Engineer: Here are the two chains. The target is a VOC family protein from Actinomycetes, and the sequence may be only one domain of it: MVVVEQSPDLSADHHDRRRPGLNHLAFHVADRAALDSLTAEAPAHGWRLLHPDRHPHAGGEGHVAAYLEDEAGYEVELVAASTPRP
The starting binder, an 88-residue minibinder, reads: GARRRILEASVNVYRPRDGDEVELETITVTVPLSAFDRDELDAVRRGRGDAVVTLTFEYDDDDGEPRQVTVEMPRPSFVAALRLVLAQ

Predicted complex (target, then binder):
């Protein structure tokens, strides 16, 4: 269960993901094609690609993902589902 | 449909280890997308631009004990993420 609430903005100017609290949100996408499509759309929504030199394997071998950051320093990961081996 | 591109969401959270240690530990909570109440998401989309969104995730820890983790992010950041992943 996830409860979503709103309150007046009292946050700092820029989010430091290394401190206690939210490091990132991840959304598990159906496949590589969805990952590529969403990654191409991301800049239009204020999300820029992190680690372009290592994309889509910035999270390691066998992990297919896009890591996105917004202007405030928050991070979103898009993670493609692995294809099961037969 | 287009909304089936996303099936699950996860939150990755850093918190202090037990006691007064400086070391942080990582908590990852994964929920089905249906765990988000549509009316609450719609309300966030219609909210004030200067709001802070608070997300509370319920999960069971490694010992099976129920726990919660609460995080905050600016409404613009959360709405922008929703617009991207929900094709809105």
Where does the binder sit?

Analyst: Along two target strands and one helix. Binder strand 1 pairs, backbone to backbone, with the target strand around Asn23 to His28. Binder strand 3 pairs with the target's first strand, from Met1 to Ser7. Binder helix 2 lies by the target helix that carries Leu38, Glu41 and His45, and near target Trp47. Every structure and outcome here is computed by a prediction model; no experiment has checked any of it.

Engineer: The first trial is R83E, on helix 2. What does it do?

Analyst: The design is predicted to bind more tightly, so R83E joins the current lead. Arg83 only grazes target His45, and Glu83 does the same, so the contacts don't explain the gain. Perhaps a negative charge suits a spot beside a histidine better than a positive one.

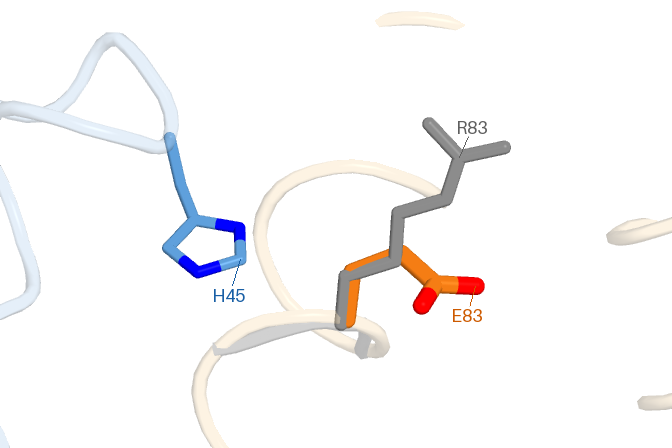
Close-up of R83E beside target His45, with the old side chain in gray, the new one in orange and the target in blue. Each close-up shows one of several predicted models, with close polar atoms joined by dashes; only those that persist from model to model count as bonds in the text.

Engineer: Next is A81L, also on helix 2. Does the larger side chain help?

Analyst: No, predicted binding is reduced, and the current lead stays. Ala81 rests against target Trp47; Leu81 reaches target Phe27 and Val76 as well. Yet on strand 1, Asn12 loses a backbone hydrogen bond with target Asn23, and Val13 leaves target Gly21. The added bulk may cost more in strand pairing than it earns locally.

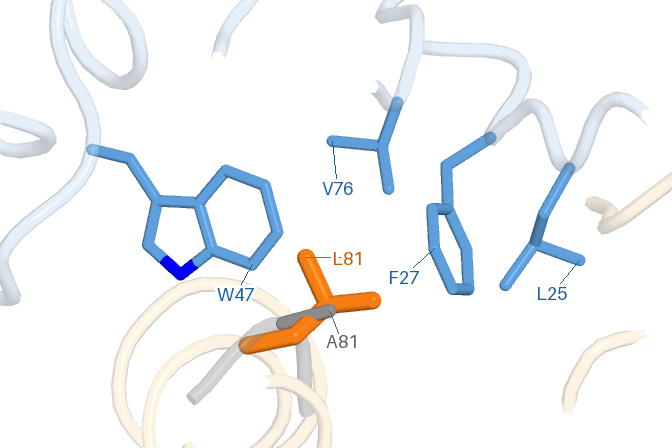
Close-up of A81L with target Leu25, Phe27, Trp47 and Val76.

Engineer: What about G47D in a loop together with A81Y?

Analyst: The modelled interface deteriorates, and the pair is dropped. Asp47 gains a hydrogen bond to target Gln6, which Gly47 hardly meets. Tyr81 spreads over target Leu25, Phe27, Trp47, Glu75 and Val76, but Leu55 and Met73 both lose their contact with target Leu25. A large aromatic ring may crowd out those neighbours, though the trial can't separate the two mutations.

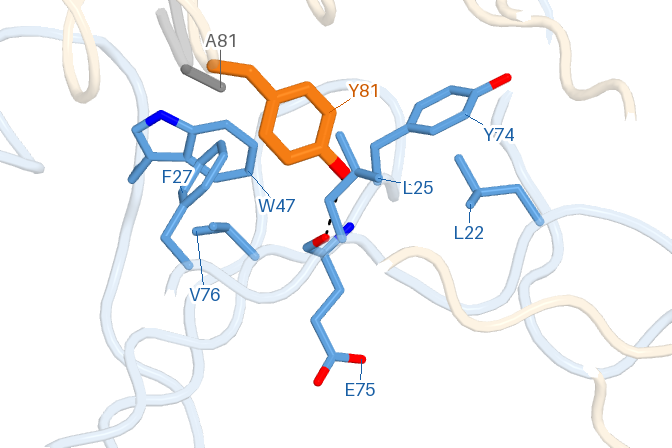
Close-up of A81Y with target Leu22, Leu25, Phe27, Trp47, Tyr74, Glu75 and Val76.

Engineer: The next trial joins R5F, just before strand 1, with F36L in another loop.

Analyst: It is predicted to bind more weakly, so neither is kept. Arg5 shares a backbone hydrogen bond with target Ala30; Phe5 gives that up and leans on target Val29. Leu36 keeps target Val2 but loses Val4, perhaps because it is smaller than phenylalanine. Leu7 and Glu8 also lose their backbone bonds with target His28, while Ile6 gains one. Which mutation does the harm is unclear.

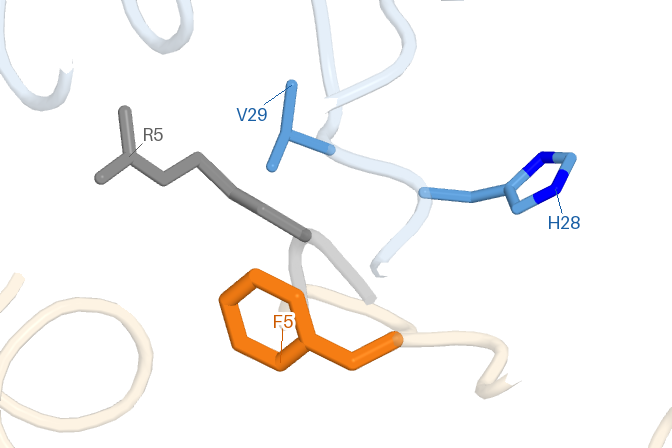
Close-up of R5F, the old binder laid onto the new pose, with target His28 and Val29.

Engineer: Then D37E in a loop, with V52T on strand 3?

Analyst: Predicted binding is unchanged, and the current lead stands. Residue 37 only brushes target Val2 in either form. Thr52 keeps the backbone hydrogen bond with target Ser7 but gives up Val52's contact with target Asp9 and Leu10. The backbone pairing probably matters more here than the side chain.

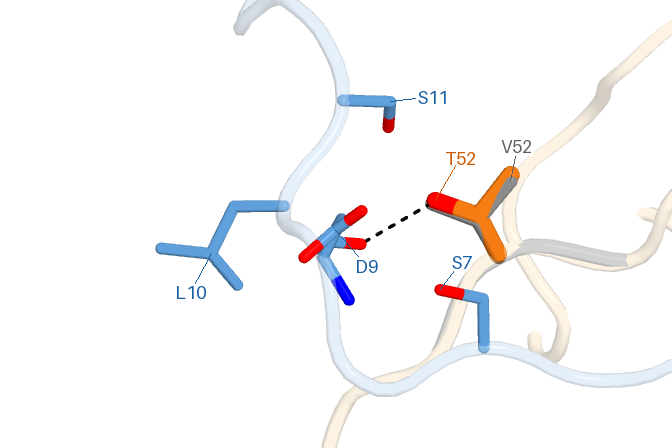
Close-up of V52T with target Ser7, Asp9, Leu10 and Ser11.

Engineer: V31I on strand 2 and A80P on helix 2 come together next.

Analyst: Predicted binding is much reduced, and both are discarded. Ile31 sits against target Val2 just as Val31 does. Pro80, however, leaves target Trp47 for His45, and Ala35 loses its backbone hydrogen bond with target Val2. Proline is bulkier than alanine, which may explain the lost Trp47 contact, but the pair isn't tested apart.

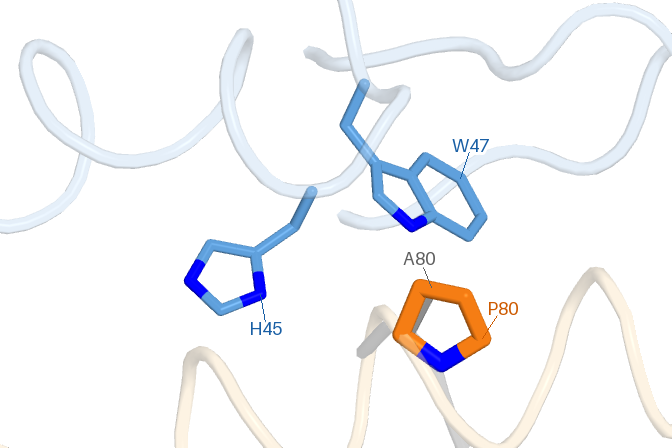
Close-up of A80P with target His45 and Trp47.

Engineer: And E40T on helix 1 with E83I on helix 2?

Analyst: The modelled interface is far worse, so the lead keeps both glutamates. Glu40's side chain hydrogen-bonds to the backbone of target Val4; Thr40 merely rests against that residue, perhaps because it is shorter. Ile83 makes fuller contact with target His45 than Glu83 does, without rescuing the design. The blame can't be divided between them.

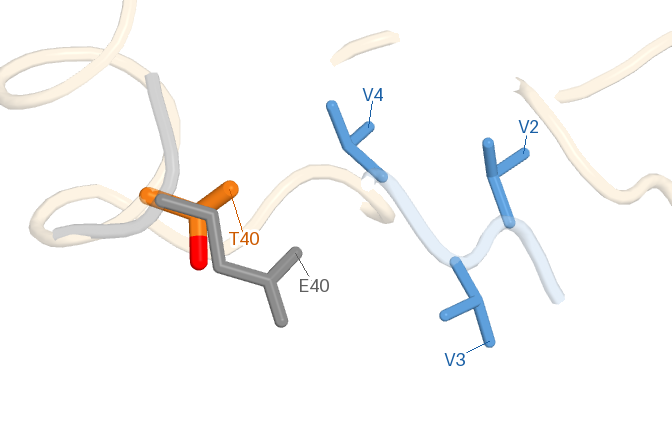
Close-up of E40T with target Val2, Val3 and Val4.

Engineer: L7P is a single mutation at the start of strand 1. How does it fare?

Analyst: It is predicted to bind more weakly, and Leu7 stays. Leu7 shares a backbone hydrogen bond with target His28, while Pro7 has no lasting contact with the target. Nearby, Arg5 loses its backbone bond with target Ala30, and Ile6 loses target Phe27. Proline is probably a poor fit for a paired strand.

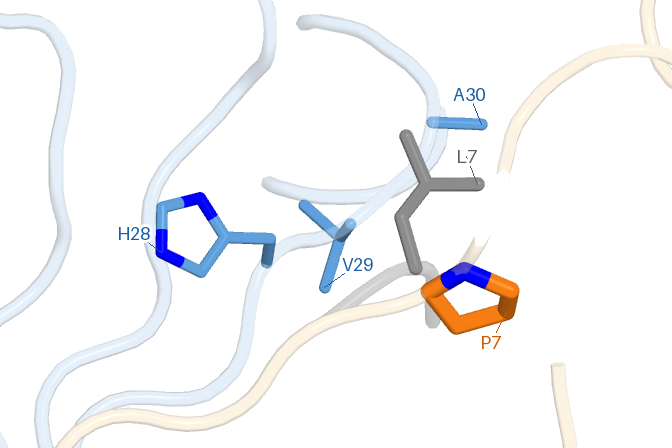
Close-up of L7P with target His28, Val29 and Ala30.

Engineer: Next, N12Q on strand 1 with A80I on helix 2.

Analyst: Predicted binding drops sharply, and the lead is untouched. The whole binder settles differently. Asn12 has backbone bonds with target Asn23 and His24; Gln12 bonds with Gly21 instead, and its side chain reaches the backbone of target Arg17 and Arg18. Ile80, like Pro80, trades target Trp47 for His45. Both new side chains are larger, which may force the move, but neither can be singled out.

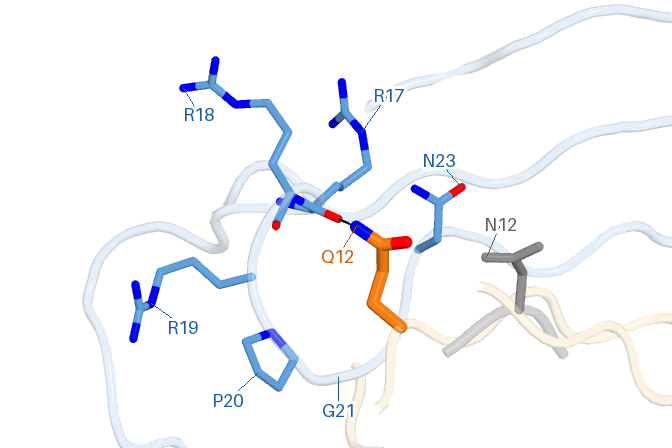
Close-up of N12Q, the old binder laid onto the new pose, with target Arg17, Arg18, Arg19, Pro20, Gly21 and Asn23.

Engineer: I6T and S10T both fall on or beside strand 1. What happens?

Analyst: The prediction gets worse, and neither is carried forward. Ile6 covers target Phe27 and Val29; Thr6 swaps that for a backbone bond with target His28. Ser10 pairs with target Ala26 and also hydrogen-bonds to His28, whereas Thr10 pairs with Asn23 and His24. The strand's partners have changed. Losing a greasy side chain at position 6 may contribute, but the two effects are entangled.

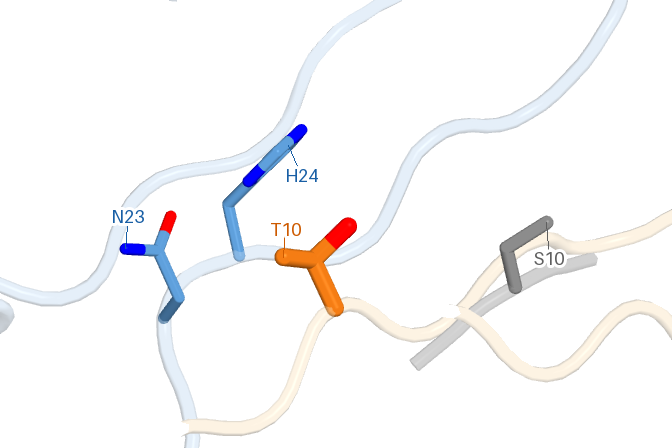
Close-up of S10T, the old binder laid onto the new pose, with target Asn23 and His24.

Engineer: Now N12K on strand 1 and V52S on strand 3.

Analyst: Predicted binding is about level with the current lead, which stays. Lys12 keeps all of Asn12's contacts with target Asn23 and His24. Ser52 holds the backbone bond with target Ser7 and adds a hydrogen bond to Asp9, but drops Leu10. That small polar gain may simply balance the lost greasy contact.

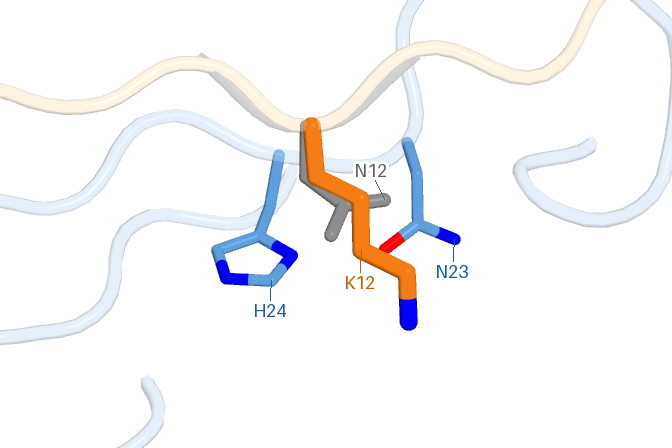
Close-up of N12K with target Asn23 and His24.

Engineer: A9V and Y14I, both on strand 1, go in together.

Analyst: Predicted binding is improved, and both enter the current lead. Val9 rests against target Phe27, as Ala9 does. Ile14 keeps Tyr14's backbone bond with target Gly21 and its contact with Arg18 and Asn23, and adds Arg19 and Pro20. Ala81 also gains target Phe27, while Val13 loses Gly21. More nonpolar surface may be what helps, but the trial doesn't show which mutation matters.

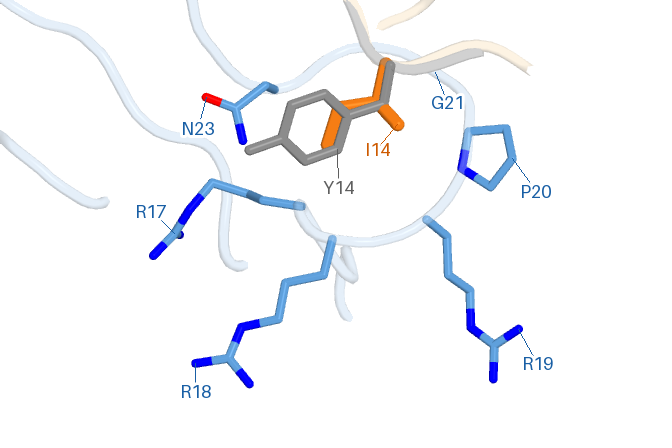
Close-up of Y14I with target Arg17, Arg18, Arg19, Pro20, Gly21 and Asn23.

Engineer: S10D alone, against that new lead?

Analyst: The modelled interface deteriorates, so Ser10 remains. Asp10 keeps the backbone bond with target Ala26 and the hydrogen bond to His28, and touches both more fully. But Ile6 loses target Phe27, and Leu7 loses its backbone bond with target His28. The larger, charged side chain may unsettle its neighbours.

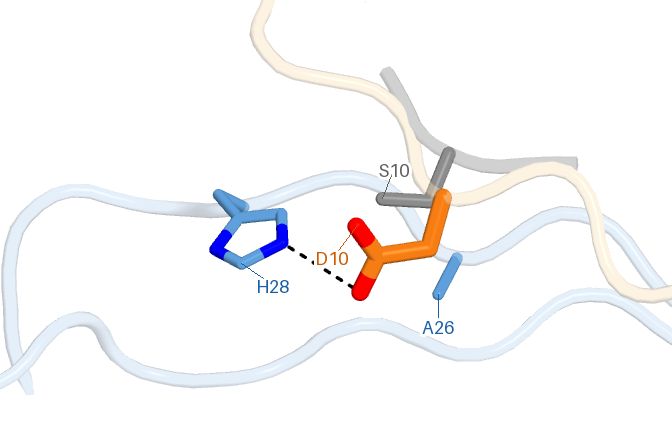
Close-up of S10D with target Ala26 and His28.

Engineer: Does S10D behave differently with Q68T on strand 4?

Analyst: It is still predicted to bind more weakly, and the lead holds. Neither Gln68 nor Thr68 has a lasting target contact. Asp10 brings the same losses at Ile6 and Leu7, so its size and charge remain the likelier suspects.

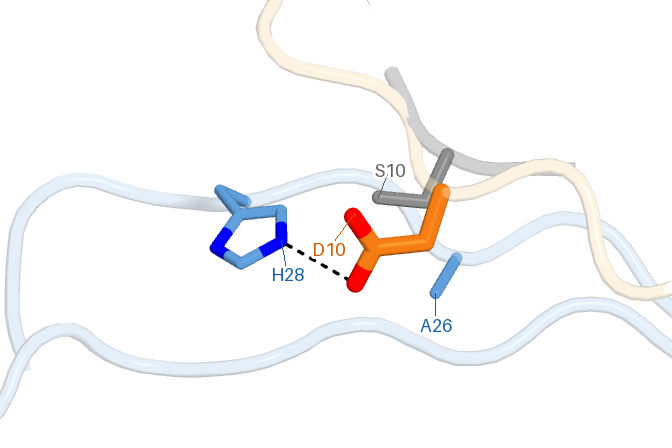
Close-up of S10D, from the trial with Q68T, with target Ala26 and His28.

Engineer: And S10D with A81L?

Analyst: Predicted binding is again reduced, and the pair is rejected. Leu81 keeps target Phe27 but exchanges Trp47 for Val76. The strand 1 losses seen with Asp10 recur, so the extra bulk on helix 2 doesn't appear to offset them.

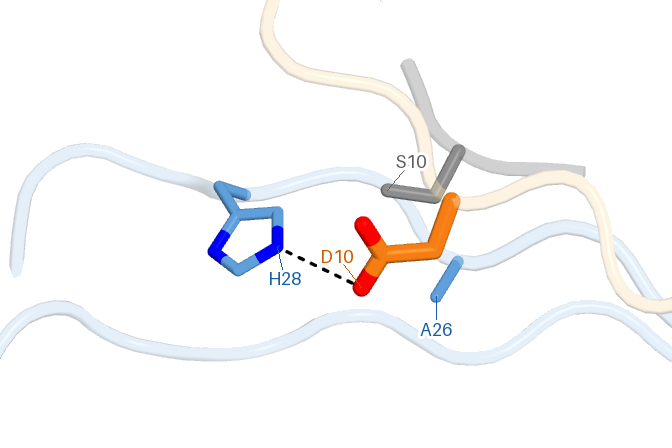
Close-up of S10D, from the trial with A81L, with target Ala26 and His28.

Engineer: What do S10G and V11F do, side by side on strand 1?

Analyst: They leave the design predicted to bind much more weakly, and the lead stays. Gly10 pairs with target Asn23 and His24 instead of Ala26, and has no side chain to reach His28. Val11 sits against target Leu25; Phe11 only skims Gly21, Leu22 and Asn23. The bulky ring may not fit there, though either mutation could be responsible.

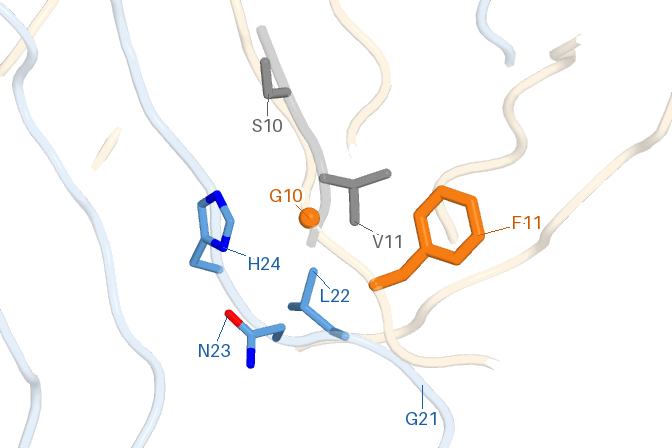
Close-up of S10G and V11F, the old binder laid onto the new pose, with target Gly21, Leu22, Asn23 and His24.

Engineer: E83M and L84R are neighbours on helix 2. Your reading?

Analyst: Predicted binding falls a long way, and neither is kept. Leu84 nestles among target Leu38, Glu41, Ala42 and His45. Arg84 forms a salt bridge with Glu41 and keeps His45, but loses Leu38 and Ala42. Met83 loses even the light touch on His45. A charge probably makes a poor substitute for greasy contact at 84, though Met83 may share the blame.

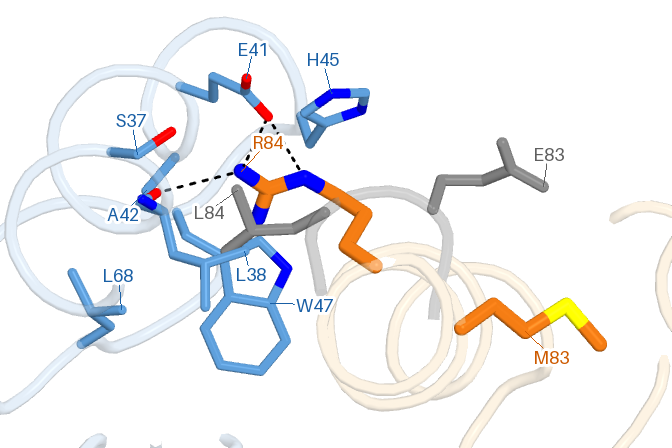
Close-up of L84R and E83M with target Ser37, Leu38, Glu41, Ala42, His45, Trp47 and Leu68.

Engineer: Then S10D with P74A, on strand 4?

Analyst: Predicted binding is roughly unchanged, so the lead isn't replaced. Ala74 stays against target Tyr74 and adds a hydrogen bond from its own backbone. Asp10 again costs Ile6 and Leu7 their contacts. The new bond may make up for that, but P74A is never tried alone.

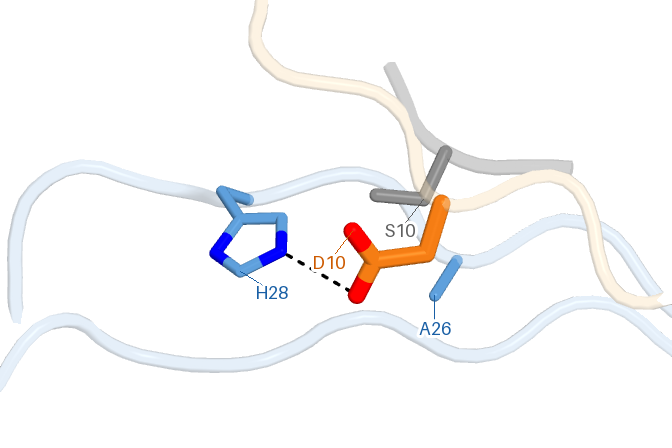
Close-up of S10D, from the trial with P74A, with target Ala26 and His28.

Engineer: So which design finishes as the best?

Analyst: The one carrying R83E, A9V and Y14I, predicted to bind far more tightly than the start, with a confidently modelled interface: GARRRILEVSVNVIRPRDGDEVELETITVTVPLSAFDRDELDAVRRGRGDAVVTLTFEYDDDDGEPRQVTVEMPRPSFVAALELVLAQ

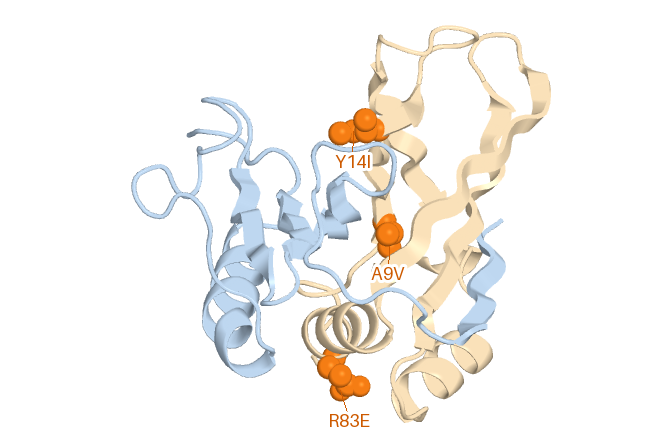
The whole final complex, target in pale blue and binder in pale orange, with the side chains that differ from the start as orange spheres.

Engineer: What does this target want from a binder?

Analyst: The predictions favor two well-paired strands first. On strand 1, Leu7, Ser10 and Asn12 hold the backbone pairing with target Asn23 to His28. Proline at 7 hurts by itself. At 10, small, polar serine does best: aspartate alone is worse, and threonine and glycine fail in company. Position 12 seems to accept lysine, while glutamine appears only in a failed pair.

Nonpolar side chains suit positions 6, 9, 11 and 14, facing target Phe27, Leu25 and Pro20, though the gain at 9 and 14 is shared. On strand 3, position 52 tolerates valine, threonine or serine while its backbone bond holds.

On helix 2, keep alanine at 80 and 81 beside target Trp47; larger residues never help there, although only A81L is tested alone. Leucine looks right at 84, among target Leu38 and Ala42, and glutamate at 83. Glu40's bond to target Val4 also seems worth keeping. Above all, avoid bulk or charge that gains a local contact but disturbs the strand pairing.